Editing a minibinder against a bacterial BFN domain protein

The target is a bacterial protein containing a BFN domain. Its site combines an exposed strand edge, a neighboring helix and a hydrophobic helical patch near the C-terminus.

Target sequence: MREMTIESVRLSLTNYQRVVILREKGTDRYLPIWIGPAEADAIAVRLQDVAVARPLTHDLLRNILDELGARVVYIVVNDLANDTFYARIVLEFNGRTLEIDSRPSDAIALAVRAEVPIFAEESVLDQAGVTLDEEPETEPAQAASEPVTPERTKPVDPQELEKLGAFKEFIEGLDLDDFDERRKS

Starting binder, 69 residues: GREVFIEFGPAESEGSRSSSRVIVRVDRAPRSDMSPEEILRAAAEELRSIGMSPERIRRVLEQVAEALQ

The predicted pose of the binder on its target:
């Protein structure tokens, strides 16, 4: 099996798909896995080091394992069958090794909390691994993907300023303070 | 239409900035006809659901808005 790192969790705003992207250590081979929104959030919370007021589901899972005296050792994305990825959570309990079947999304969310290695079997990487050398196939890398440089010497277009101002007003009009009330549930 | 992504990577220790990334690319998504305001609202909801502070959310939304230009 090959050790993996989490490259990113990608959230599409337009079609709501969530993908965790794992990278094989020492290579440019990636393993993209479609995951559910709750599990994507659980992973993203840990990647972004977001402070939460109450334990999320995967924090609760870790707490239960700790109270029972079960230690997470590692997880592995061990199989791909019928377009479904499978994982195992490897535990140590009372001197025994236990392997628990899991969705990859849940196993990964637990692994980031327990701070343990993530693996993928070579057969999974051979079937579903990709080299992401990311050429923009629908559009050449052009002005739309170009980074905005801070050292522009040209005058700013007044119409672009007006558009930016409208977005700023829209953003400032969002009631972001309402979010704190929802975390208390 | 456009497909807009937010990527969450591991936190960077350098610069003290959020490691959140926004990628804007043209896609062959025949049902993606969301307005810029709908995209910003969807982004705000996603960032809120993971518990980001309002200040961090505003900064990411500004990046989304720039990408939508």
């Amino acid at each position: 099996m090959r050790e993996m790192t989490i490259e990113s969790v990608r959230l599409s705003l337009t079609n709501y798909q969530r993908v965790v992207i794992l990278r094989e250590k020492g290579t440019d081979r990636y393993l993209p896995i479609w995951i559910g929104p709750a599990e994507a959030d659980a992973i993203a919370v840990r990647l972004q080091d977001v402070a939460v007021a109450r334990p999320l589901t995967h924090d609760l899972l870790r707490n239960i394992l700790d109270e029972l005296g079960a230690r997470v050792v590692y997880i592995v994305v061990n199989d791909l069958a019928n377009d479904t990825f499978y994982a195992r959570i490897v535990l140590e309990f009372n001197g025994r090794t236990l392997e628990i079947d899991s969705r990859p999304s849940d196993a990964i969310a637990l692994a980031v909390r327990a701070e343990v290695p993530i693996f993928a079997e070579e057969s999974v990487l051979d079937q579903a691994g990709v080299t992401l050398d990311e050429e923009p196939e629908t559009e050449p890398a052009q002005a739309a993907s170009e980074p905005v440089t801070p050292e522009r010497t040209k005058p700013v277009d007044p119409q672009e300023l007006e558009k930016l101002g409208a977005f700023k007003e829209f953003i400032e009009g969002l009631d972001l303070d309402d979010f704190d009330e929802r975390r208390k549930s | 239409g456009r497909e807009v992504f937010i990527e969450f990577g591991p936190a960077e220790s350098e610069g003290s900035r959020s490691s959140s990334r926004v990628i804007v690319r043209v896609d062959r998504a025949p049902r993606s006809d969301m307005s810029p305001e709908e995209i910003l609202r969807a982004a705000a909801e996603e960032l809120r659901s993971i518990g980001m502070s309002p200040e961090r959310i505003r900064r990411v939304l500004e990046q989304v808005a720039e990408a939508l230009q």

The binder's first strand pairs with the target's strand around Val9 and Leu11, while its two helices reach target Asp41, Gln48, Phe167, Phe170 and Ile171. All structures and effects on binding here are computed, and none has been tested by experiment. Each design edits the working design, the best so far, and is compared with it.

1. What does P10Y+E46W, in a loop and the first helix, do to the starting binder? It comes out behind in the prediction. Binder Pro10 only grazes the target, but Glu46 lies against target Leu11 and forms a salt bridge with target Arg18. Tryptophan cannot supply that charge, and tyrosine removes proline's restraint on the loop. Either could matter, and the variant cannot be placed reliably enough to tell.

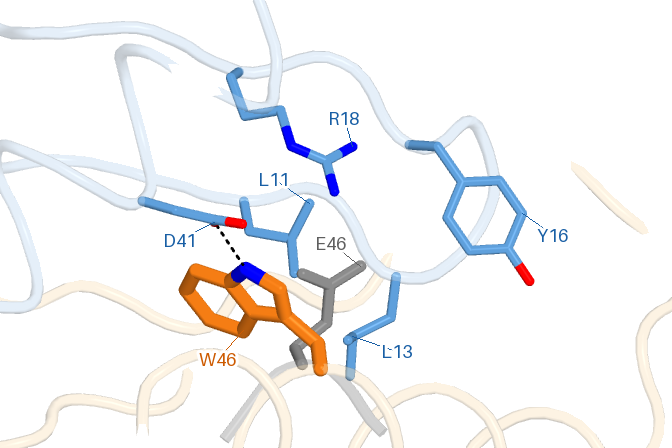
E46W near target Leu11, Arg18 and Asp41, with the old side chain gray, the new one orange and target residues blue. Each close-up shows one of several predicted models, with close polar atoms joined by dashes; a bond that most other predictions lack is treated as absent in the text.

2. How does S18E+S49R, also in a loop and the first helix, fare? The prediction is essentially unchanged, and neither edit is kept. Binder position 18 makes no lasting contact either way. Binder Arg49 replaces serine's hydrogen bond to target Asp41 with a salt bridge, but also approaches the positive target Arg18, so attraction and repulsion may cancel.

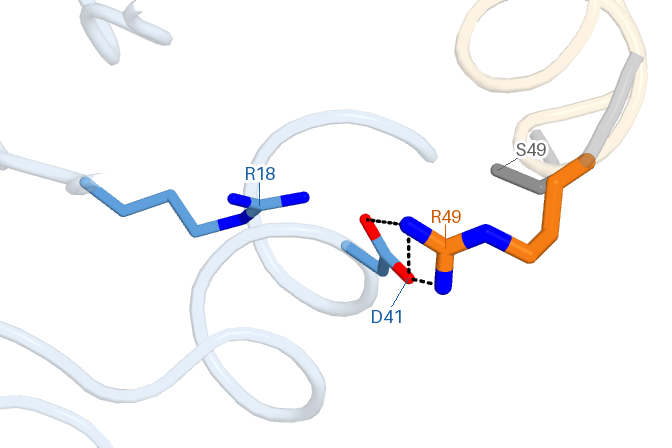
S49R with target Arg18 and Asp41, the old binder overlaid on the new pose.

3. What follows from S20D+R56H, in a loop and the second helix? The pair is predicted to impair binding. Binder Arg56 hydrogen-bonds to target Gln48, which the shorter histidine only brushes. Binder Asp20 also loses serine's faint contact with that glutamine. Both edits withdraw from the same partner, a plausible cause of the decline.

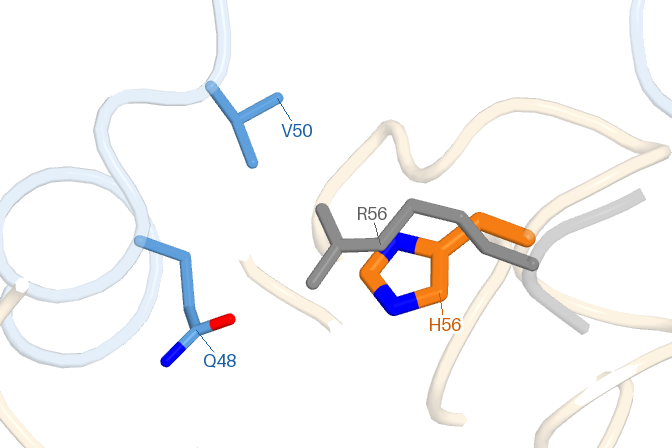
R56H beside target Gln48 and Val50.

4. Does E7D, shortening an acid in the first strand, matter? It outperforms the starting binder in silico and becomes the working design. Binder Asp7 keeps the salt bridge to target Arg10 and adds contact with target Ser8. Elsewhere, binder Pro54 meets target Phe179, and binder Arg56 bonds to the backbone of target Gln48. The shorter acid may hold the same charge pair in a snugger fit.

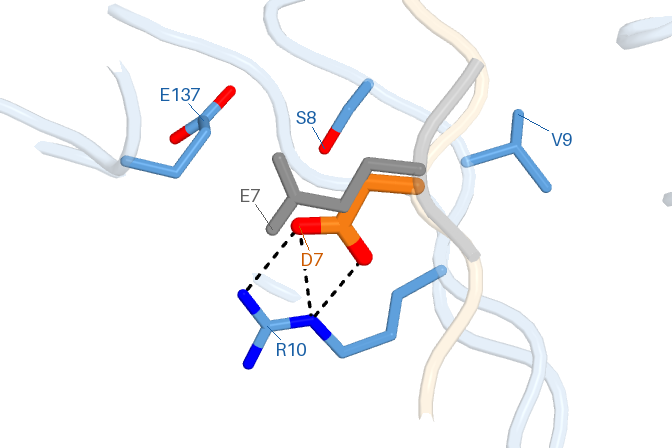
E7D with target Ser8, Val9 and Arg10.

5. What about I6L+I50T, in the first strand and first helix? This design underperforms in silico. Binder Leu6 preserves isoleucine's backbone bond to target Leu11 and its contact with target Leu13. Binder Ile50 rests against target Asp41, whereas the smaller, polar threonine only skims target Ala44, Val45 and Val50. The contacts gained in design 4 by binder Pro54 and Arg56 also disappear. Looser packing at position 50 is the likelier cause, though it is not isolated.

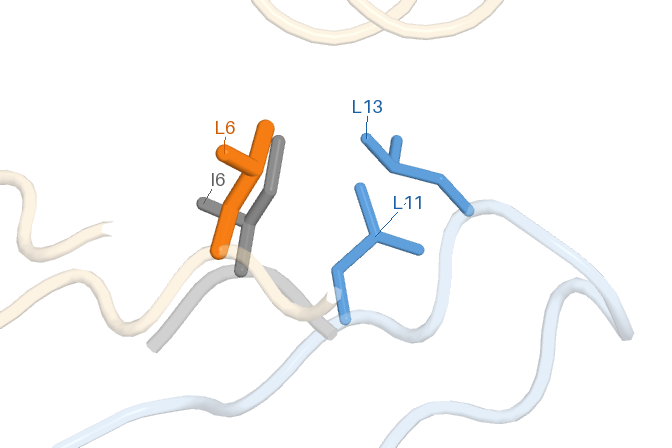
I6L beside target Leu11 and Leu13.

6. How does the first strand take V4S+I6V? The design comes out far behind in the prediction, with no dependable binding arrangement. Binder Val4 and Ile6 both cover target Leu13 while their backbones pair with the target strand. Shrinking both, and making one polar, probably strips the hydrophobic support from that pairing.

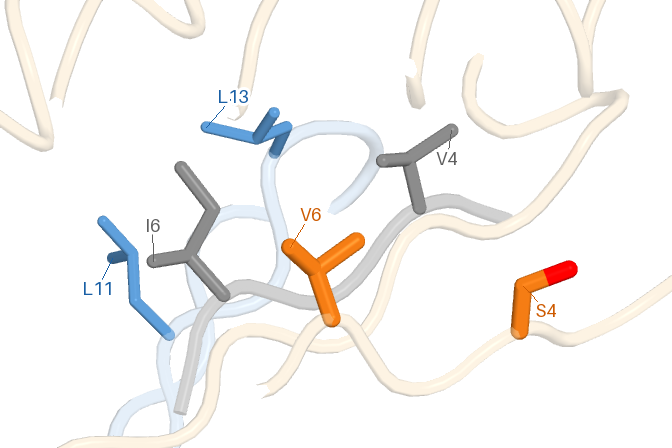
V4S+I6V overlaid on the earlier pose, with target Leu11 and Leu13.

7. What happens with R2A+E46D, in the first strand and first helix? The combination is computed to be unfavorable. Binder position 2 stays marginal to target Thr14, and binder Asp46 still contacts target Leu11 and pairs with target Arg18. Farther off, binder Pro54 loses target Phe179 and binder Arg58 loses target Ile171. The local contacts do not explain the result.

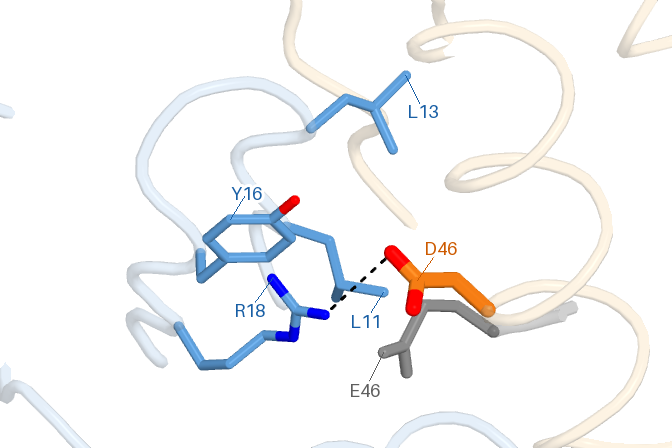
E46D with target Leu11, Leu13 and Arg18.

8. What if two earlier edits are combined as I6L+S49R? Together they are predicted to improve binding, and both enter the working design. Binder Leu6 again keeps its contacts with target Leu11 and Leu13. Binder Arg49 trades the hydrogen bond to target Asp41 for a salt bridge, this time without crowding target Arg18. That cleaner pairing may help, but neither edit is tested alone. The two distant contacts lost in design 7 vanish here too, so they seem dispensable.

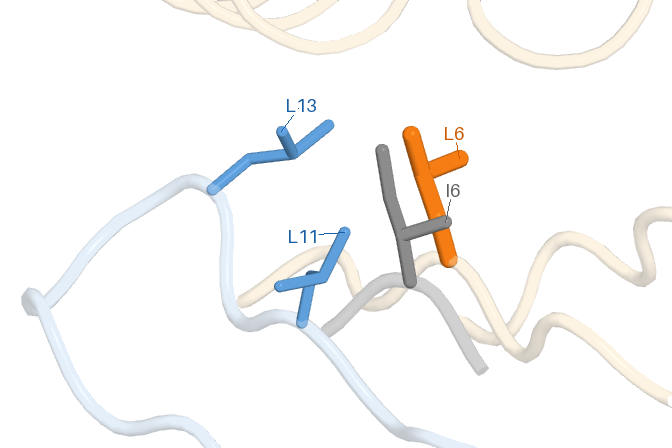
I6L with target Leu11 and Leu13.

9. Does P36V, in the first helix, change anything? The computed outcome is about level, so proline stays. Both binder side chains lie against target Phe167, suggesting that either small nonpolar group can serve this aromatic ring.

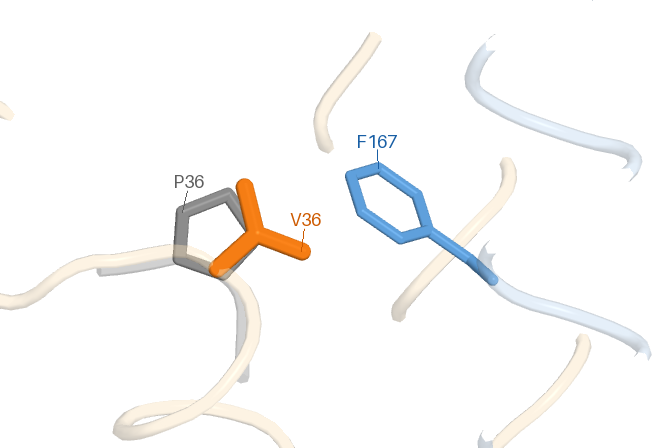
P36V beside target Phe167.

10. Where does G9L+E45R, in the first strand and first helix, lead? It comes out ahead in the prediction and is carried forward. Binder Leu9 retains glycine's backbone hydrogen bond to target Gln48 and adds side-chain contact with target Ser8. Binder Glu45 grazes target Phe179, while arginine finds no regular partner. Leucine may fill space and steady the strand, but the binder also shifts, and the edits share the credit.

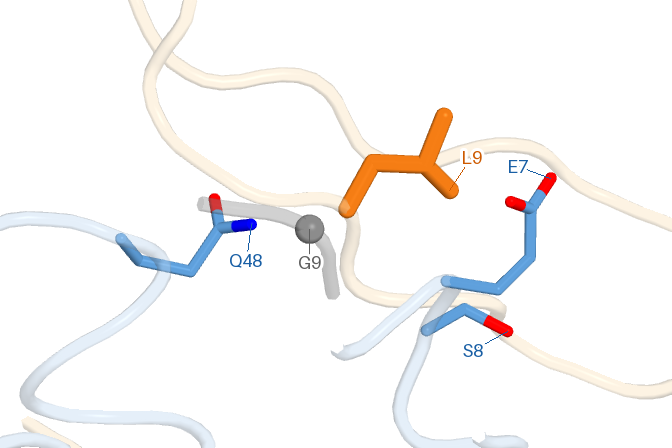
G9L with target Glu7, Ser8 and Gln48.

11. What does A42V do in the first helix? It makes no appreciable difference in silico and is not kept. Binder Ala42 just reaches target Leu13, whereas valine settles against target Leu13 and Tyr16 as the binder shifts. Added contact need not bring a predicted gain.

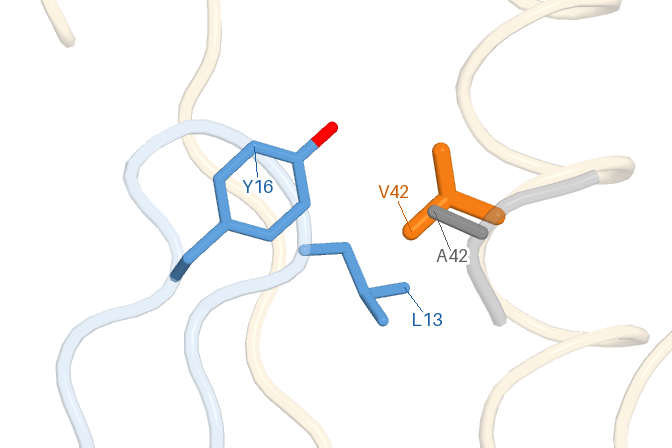
A42V beside target Leu13 and Tyr16.

12. How does A11T+A43K, in a loop and the first helix, turn out? It is computed to be strongly unfavorable, and the model finds no trustworthy placement. In the working design, binder Ala11 makes a backbone hydrogen bond with target Leu47, and binder Ala43 sits against target Leu13. A long, charged lysine probably fits that hydrophobic spot poorly, although the branched threonine could also disturb the loop.

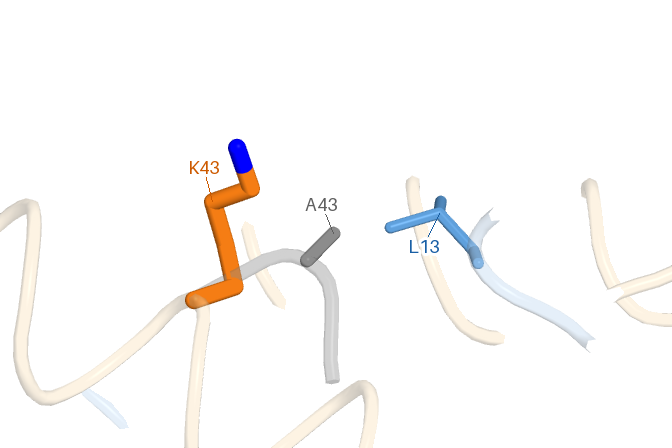
A43K overlaid on the earlier pose, beside target Leu13.

13. And A11G alone, in that loop? The prediction holds roughly steady, and alanine stays. The binder shifts, and its Gly11 trades the backbone bond with target Leu47 for a glancing contact. That bond therefore seems inessential, which says little about whether threonine fits.

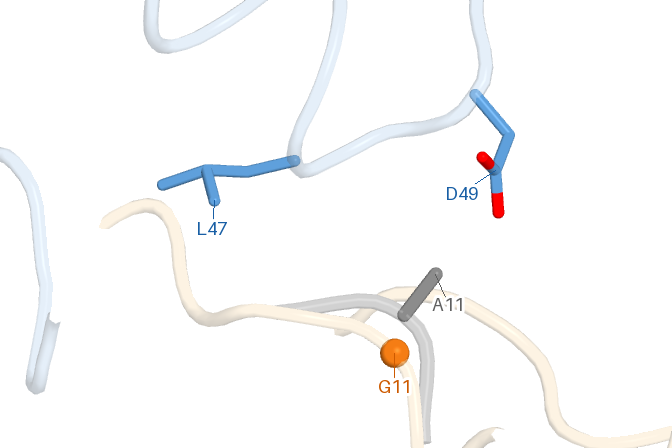
A11G with target Leu47 and Asp49.

14. What comes of V22I+E62L, in the second strand and second helix? The design ties with the working design in silico and is set aside. Binder Ile22 and Leu62 turn faint contacts into fuller ones with target Gln48 and Ile171, respectively. The binder shifts, and its Arg58 bonds to the backbone of target Leu174. These additions leave the flat outcome unexplained.

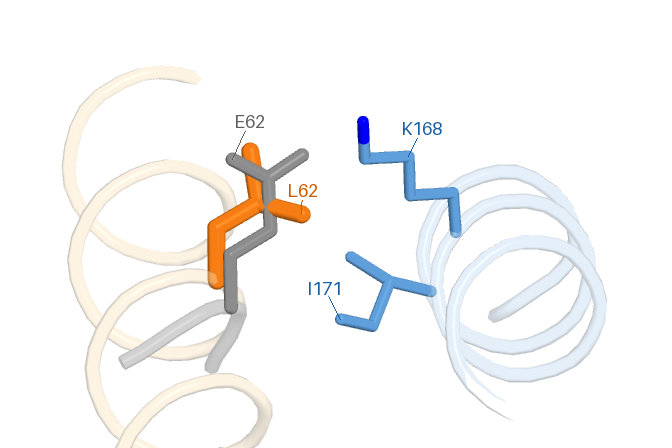
E62L near target Lys168 and Ile171.

15. What if the helix edit is paired with a loop edit, as S13R+E62L? Binding is predicted to be greatly impaired. Binder Leu62 contacts target Lys168 and Ile171 in a shifted complex, while binder position 13 has no lasting partner as serine or arginine. Since Leu62 is tolerated in design 14, suspicion falls on Arg13 or the combination, but the contacts offer no mechanism.

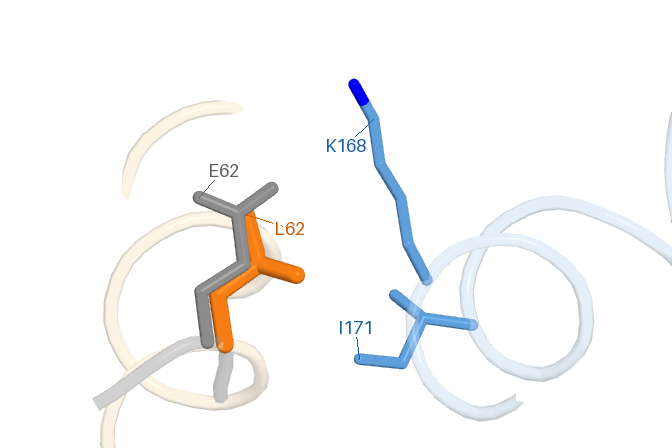
E62L with target Lys168 and Ile171.

16. How does E14R+A42V, in a loop and the first helix, compare? It finishes about even in the prediction, and the working design stands. Binder Val42 again meets target Leu13 and Tyr16, and a shift brings binder Arg48 against target Phe179. Binder position 14 stays clear of the target with either charge. Given design 11, the charge reversal appears to matter little.

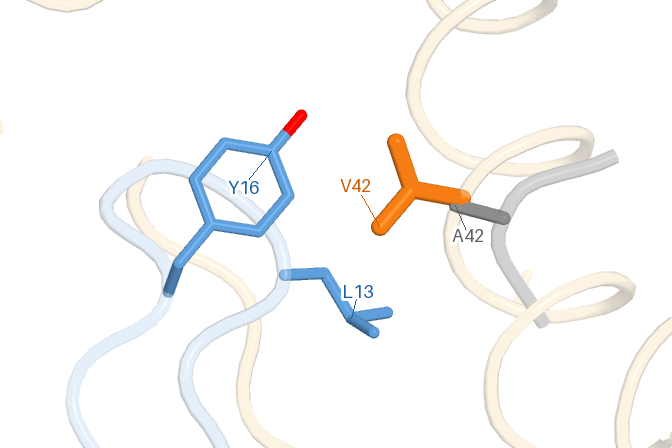
A42V with target Leu13 and Tyr16.

17. What is the effect of M34L+L61Y, in a loop and the second helix? It underperforms by a wide margin in silico. Binder Leu34 largely gives up methionine's contact with target Thr14. Binder Tyr61 keeps target Ile171 and also reaches target Leu174. The binder shifts, gaining contacts from its Arg41 and Arg58 but pulling its Ala43 off target Leu13. The bulky ring may displace the helices, though the loop edit could contribute.

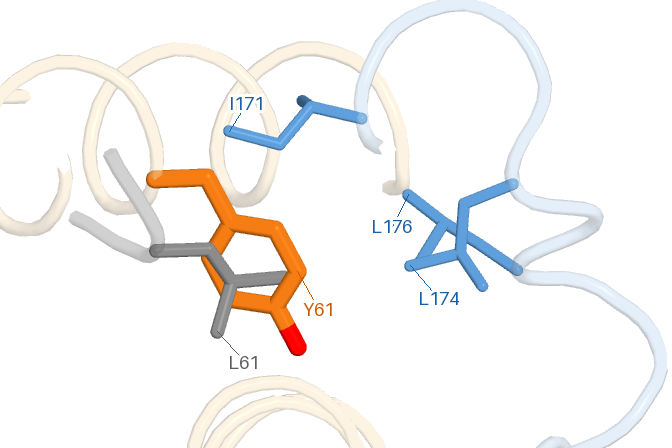
L61Y with target Ile171, Leu174 and Leu176.

The best overall is design 10, which carries I6L+E7D+G9L+E45R+S49R and comes out far ahead of the starting binder in the prediction, with a confidently modeled interface.

Final binder: GREVFLDFLPAESEGSRSSSRVIVRVDRAPRSDMSPEEILRAAARELRRIGMSPERIRRVLEQVAEALQ

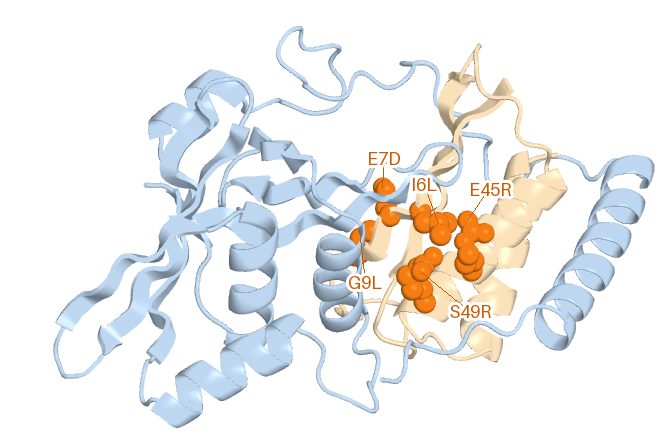
The final complex, target pale blue and binder pale orange, with side chains that differ from the start as orange spheres.

For this target, the predictions favor a paired strand with hydrophobic support. Binder Val4, Leu6 and Ala43 cover target Leu13, binder Phe8 contacts target Leu11, Ala44 and Gln48, and binder Leu9 lies against target Ser8. Around them, the favored designs match charges: aspartate at binder position 7 for target Arg10, glutamate at 46 for target Arg18, and arginine at 49 for target Asp41. They also keep isoleucine at 50 and an arginine at 56 that reaches target Gln48. On the helical patch, nonpolar binder residues 36, 40, 61 and 65 meet target Phe167, Phe170 and Ile171.

The predictions discourage shrinking binder positions 4 and 6 together. More tentatively, since these edits come in pairs, they discourage lysine at 43, large aromatics at 46 or 61, threonine at 50, histidine at 56 and arginine at 13. Extra hydrophobic contact at binder positions 22, 42 and 62 brings no computed advantage in the designs tried.